The target is the DNA-binding transcriptional regulator YbjK from Pseudoteredinibacter.

Target sequence: MAGEKDSEKQDLAIEIKGRQPRRANSRHRRREILEATLRIIARDGIRSVRHRAIAKEAEVPLSATTYYFKDIKDLINDAFGLFIEESQVRNAWLKEQTFALYQNKLATRGENTLSPELLESLSIDASTLVLEHIRRQVDDVQSRRLEHAFLNETLHNRSLEEKYQVLRGEILQAIQQFLELLGNDAPEADAHSLHGIIQWLEYLLVVENCPENWQLAESTLQRHIQRLFSPIEK

Starting nanobody (numbered sequentially): QVQLVESGGGLVQSGDSLRLSCTASGRTISKFVMGWYRQAPGKRRELVADILSSGNTLYADSVKGRFTISRDNTKDTVYLQMNSLKPEDTAVYYCNALRLRRLEDYWGKGTQVTVSS

All structures and binding effects here come from computational prediction, not laboratory measurement.

## Mutant 1: L52→G and T57→I

Compared with the starting nanobody, the binder carrying L52→G and T57→I shows essentially unchanged predicted affinity. Glycine gives up most of this CDR2 position's packing against target E180 and L181, while residue 57 only grazes target Q177 either way. A new salt bridge from binder R44 to target E111 may compensate. The starting design remains the running best.

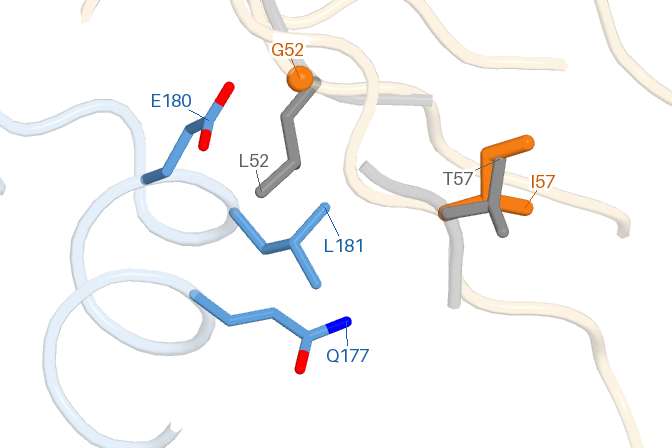
L52→G and T57→I near target Q177, E180 and L181, with old side chains gray, new ones orange and target residues blue. Dashes in these pictures mark polar contacts in a single prediction; the description keeps to bonds found in a majority of the models.

## Mutant 2: L103→V

If L103→V is engineered into this binder, the target is predicted to find it a looser partner. In CDR3, leucine lies against target L114, S115, P116 and L119. Valine keeps only L114 and S115, so it is probably too short to cover this largely nonpolar patch. L103 stays.

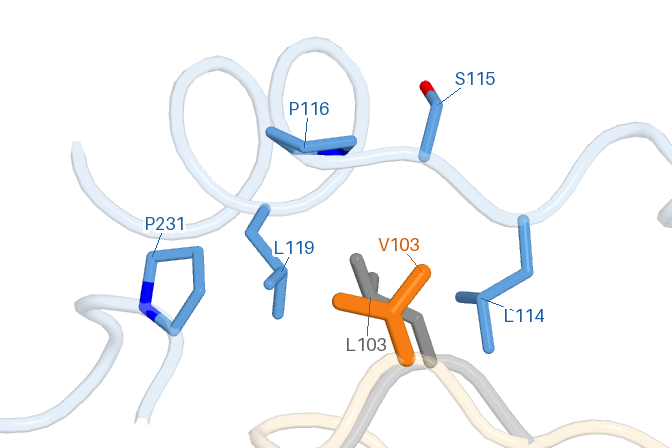
L103→V beside target L114, S115, P116 and L119.

## Mutant 3: D50→F and S54→H

Seemingly, the variant with D50→F and S54→H has lower predicted affinity than the running best. In CDR2, D50 hydrogen-bonds to target Y102, and S54 to target E180. Phenylalanine packs against Y102 and L181 but cannot replace the bond, and histidine finds no stable partner. Either lost bond could be responsible, and neither mutation is kept.

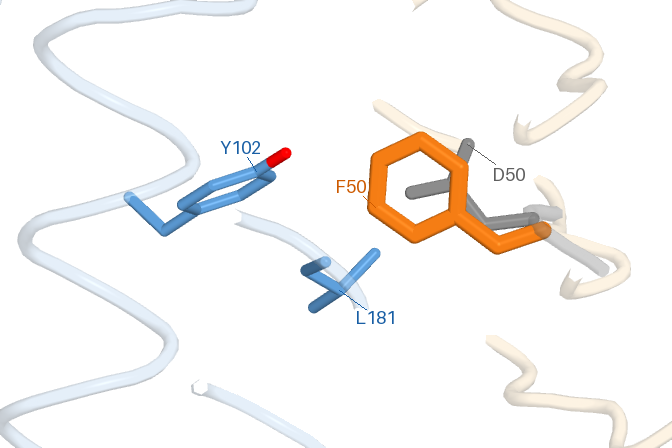
D50→F beside target Y102 and L181.

## Mutant 4: L100→V and E104→D

Were the binder to take on L100→V and E104→D, the predicted result would be improved binding. Both are in CDR3. Valine lets go of target L114 but stays against L106, L119 and L182. Where glutamate merely rested against target K234, the shorter aspartate forms a salt bridge. Either change could supply the gain, and both enter the running best.

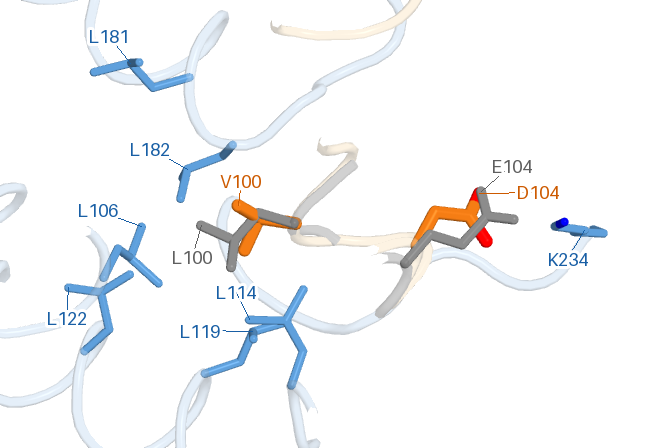
L100→V and E104→D with target L106, L114, L119, L182 and K234.

## Mutant 5: L52→H and L98→Y

Against the running best, the binder carrying L52→H and L98→Y shows a large predicted loss of affinity. Histidine meets target E180 instead of Q177 and L181. In CDR3, tyrosine leaves target R109 and hydrogen-bonds to the backbone of L181. Binder R101 also loses its hydrogen bond to target N184, suggesting that the disturbance spreads along the loop. Both leucines stay.

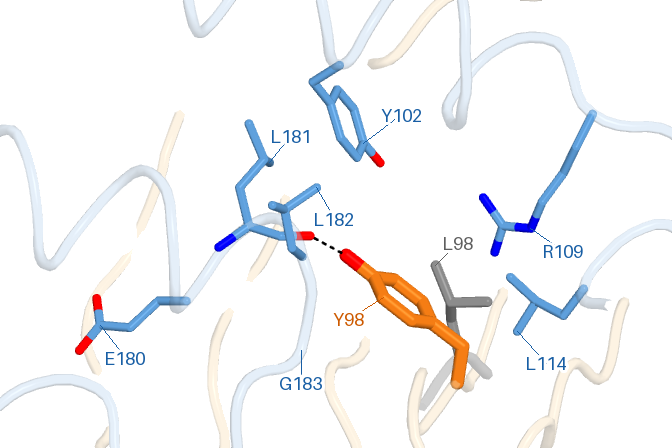
L98→Y among target Y102, R109, L181 and L182.

## Mutant 6: R102→D

With R102→D engineered in, the target should find the binder a far looser partner, according to the prediction. This CDR3 arginine forms a salt bridge with target D185 and packs against I232. Aspartate loses the bridge, hardly reaches I232 and probably repels D185. Neighbouring binder R101 also loses its hold on target L182 and N184. The arginine is retained.

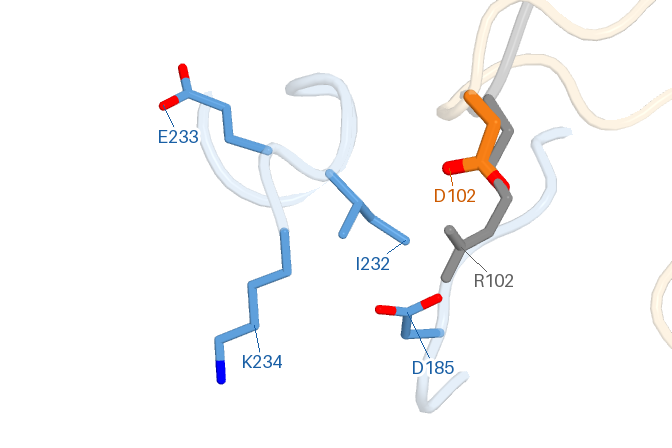
R102→D near target D185 and I232.

## Mutant 7: L98→W and R99→M

The variant with L98→W and R99→M appears to have much lower predicted affinity than the running best. Tryptophan adds target Y102, L106 and L114 to leucine's contact with R109, while binder residue 99 stays marginal. Binder D50 stops packing against target Y102. The bulky ring may crowd the interface, but the lost charge could also matter. Both mutations are dropped.

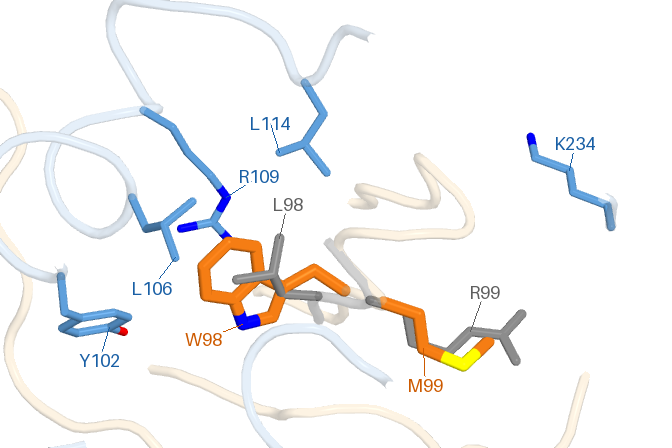
L98→W and R99→M with target Y102, L106, R109 and L114.

## Mutant 8: V100→A

Should the binder take on V100→A, binding is predicted to improve. Alanine gives up target L119, still touches L106 and L182, and gains a backbone-to-backbone hydrogen bond with L182. The smaller side chain plausibly lets CDR3 settle closer to the target. A100 joins D104 in the running best.

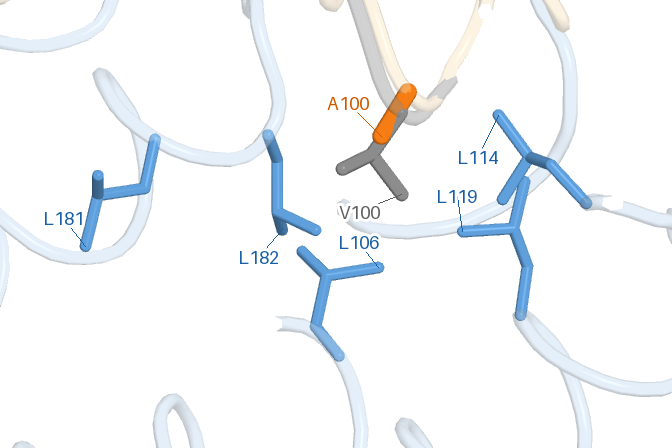
V100→A beside target L106, L119 and L182.

## Mutant 9: R101→I

Relative to the running best, the binder carrying R101→I shows a predicted drop in affinity. This CDR3 arginine's side chain hydrogen-bonds to target N184 and the backbones of R227, L228 and S230. Isoleucine preserves the main-chain bonds to target L182 and I232, and some packing, but has no polar tip. Losing that network probably explains the drop, so R101 stays.

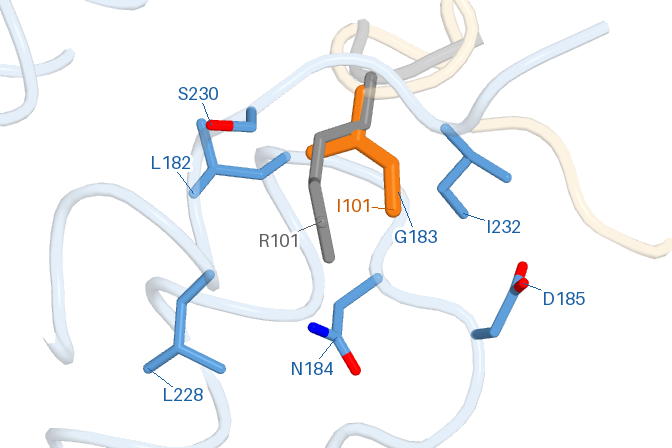
R101→I among target L182, N184, L228, S230 and I232.

## Mutant 10: S54→F and N56→H

If S54→F and N56→H go into this binder, the target is expected to find it a looser partner. Phenylalanine trades serine's hydrogen bond to target E180 for packing against E180 and P187. Histidine gains a bond to target Q177, where asparagine was barely engaged. As in mutant 3, losing the serine bond may contribute, though neither case isolates it. The running best stands.

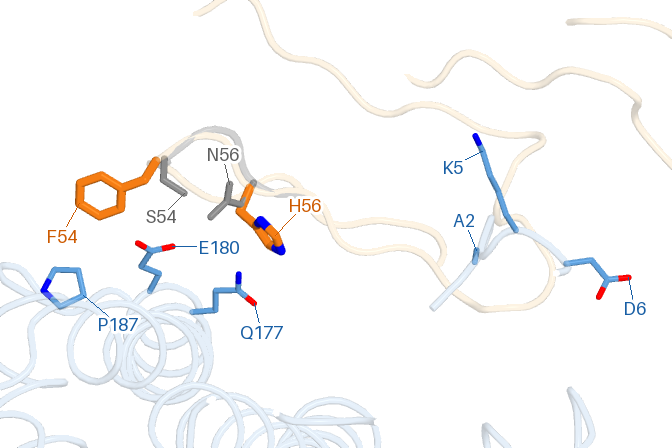
S54→F and N56→H near target Q177, E180 and P187.

## Mutant 11: L58→I and A100→L

The variant with L58→I and A100→L seems to bind less tightly than the running best in the prediction. In CDR2, isoleucine keeps target F99 but loses Q177 and L181. Leucine at 100 reaches target L114 and L119 while forfeiting the backbone bond to L182. This fits a preference for a small residue at 100, although the CDR2 change may share the blame. Neither is adopted.

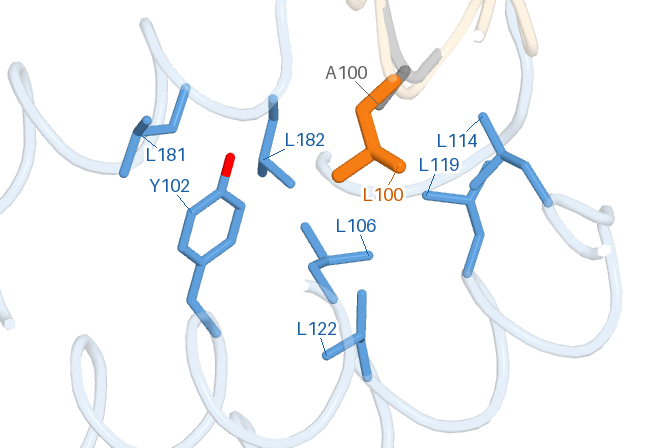
A100→L among target L106, L114, L119 and L182.

## Mutant 12: L98→Y and L103→I

Were the binder to acquire L98→Y and L103→I, predicted binding would weaken. Tyrosine touches target L106 and R109, just as leucine does. Isoleucine keeps target S115 and P116 but swaps L114 for L119. These shifts explain little, though binder D50 and A100 also lose some packing, hinting at a poorer fit. Both leucines are kept.

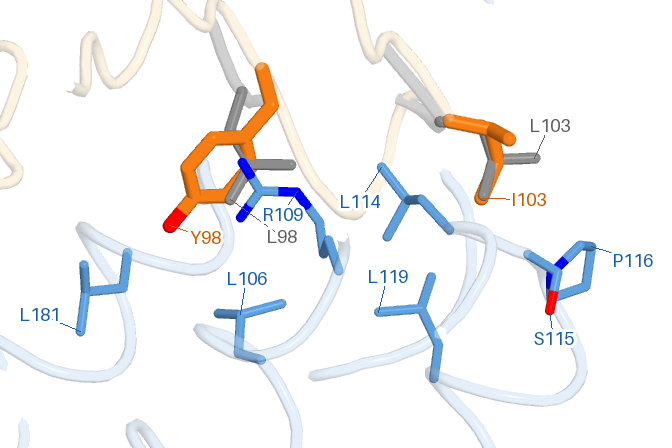
L98→Y and L103→I with target L106, R109, L114, P116 and L119.

## Mutant 13: N96→I

In comparison to the running best, the binder carrying N96→I shows a steep fall in predicted affinity. At the base of CDR3, asparagine hydrogen-bonds to target R109. Isoleucine cannot accept that bond and scarcely touches the arginine, probably leaving its charged tip less well satisfied. N96 stays.

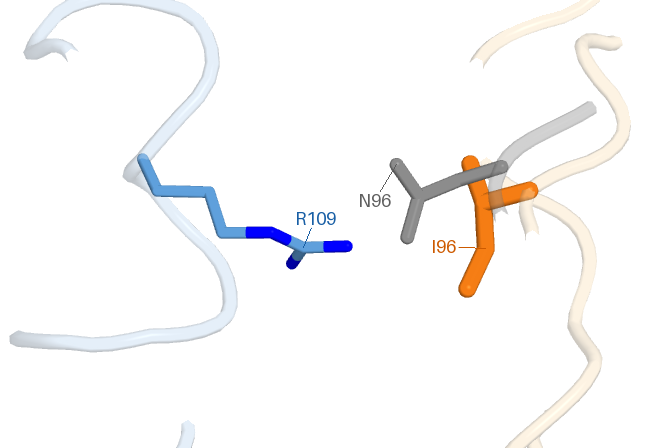
N96→I beside target R109.

## Mutant 14: A100→Y

If A100→Y is introduced, the target is predicted to find the binder a much looser partner. Tyrosine keeps the backbone bond to target L182, leaves L106, and extends to L119, G183, N184, L228 and F229, hydrogen-bonding to N184 and the L228 backbone. The extra contacts do not explain the loss. The ring may crowd binder R101, which uses much of the same site. A100 is retained.

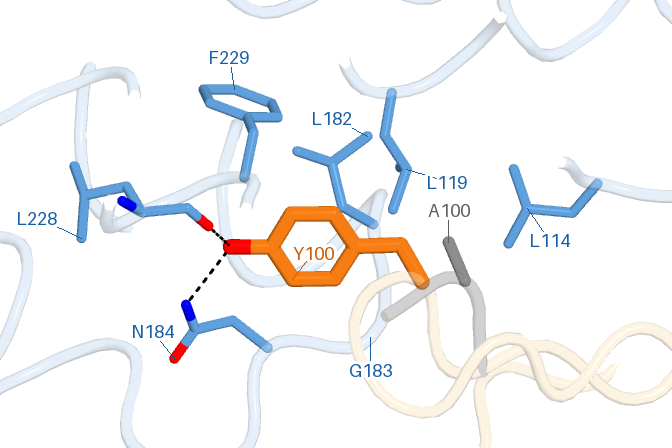
A100→Y among target L119, L182, N184, L228 and F229.

## What this target wants

The best design overall is mutant 8, which differs from the start by L100→A and E104→D and has a confidently predicted interface.

Final sequence: QVQLVESGGGLVQSGDSLRLSCTASGRTISKFVMGWYRQAPGKRRELVADILSSGNTLYADSVKGRFTISRDNTKDTVYLQMNSLKPEDTAVYYCNALRARRLDDYWGKGTQVTVSS

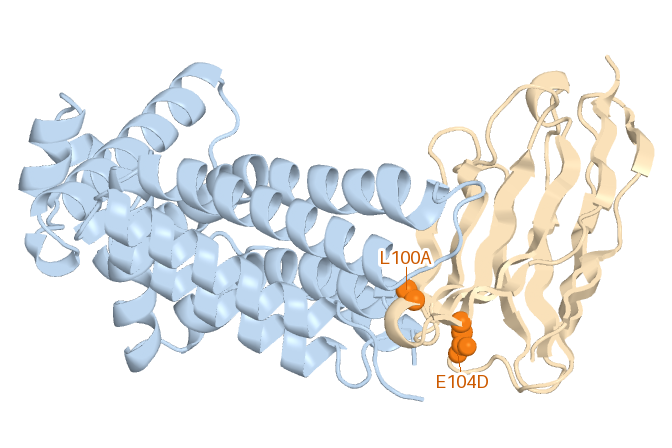
The final complex, with the target pale blue, the binder pale orange and the side chains that differ from the start as orange spheres.

The predictions favor a CDR3 with well-placed polar groups: N96 for target R109, R101 for target N184 and the backbone around L228, and R102 for target D185. Binder D104 and D105 add salt bridges to target K234 and R109, though neither was tested alone. Position 100 does best with little bulk against target L106 and L182, while 103 prefers leucine to valine on the patch around target P116.

In CDR2, on the evidence of paired mutations, the predictions favor keeping D50 and S54 as hydrogen-bond partners for target Y102 and E180, and L58 against target F99 and L181.

They argue against large residues at binder position 100, a negative charge at 102, hydrophobic replacements at 96 or 101, and probably aromatics at 98. On this surface, touching more target residues often fails to improve predicted binding.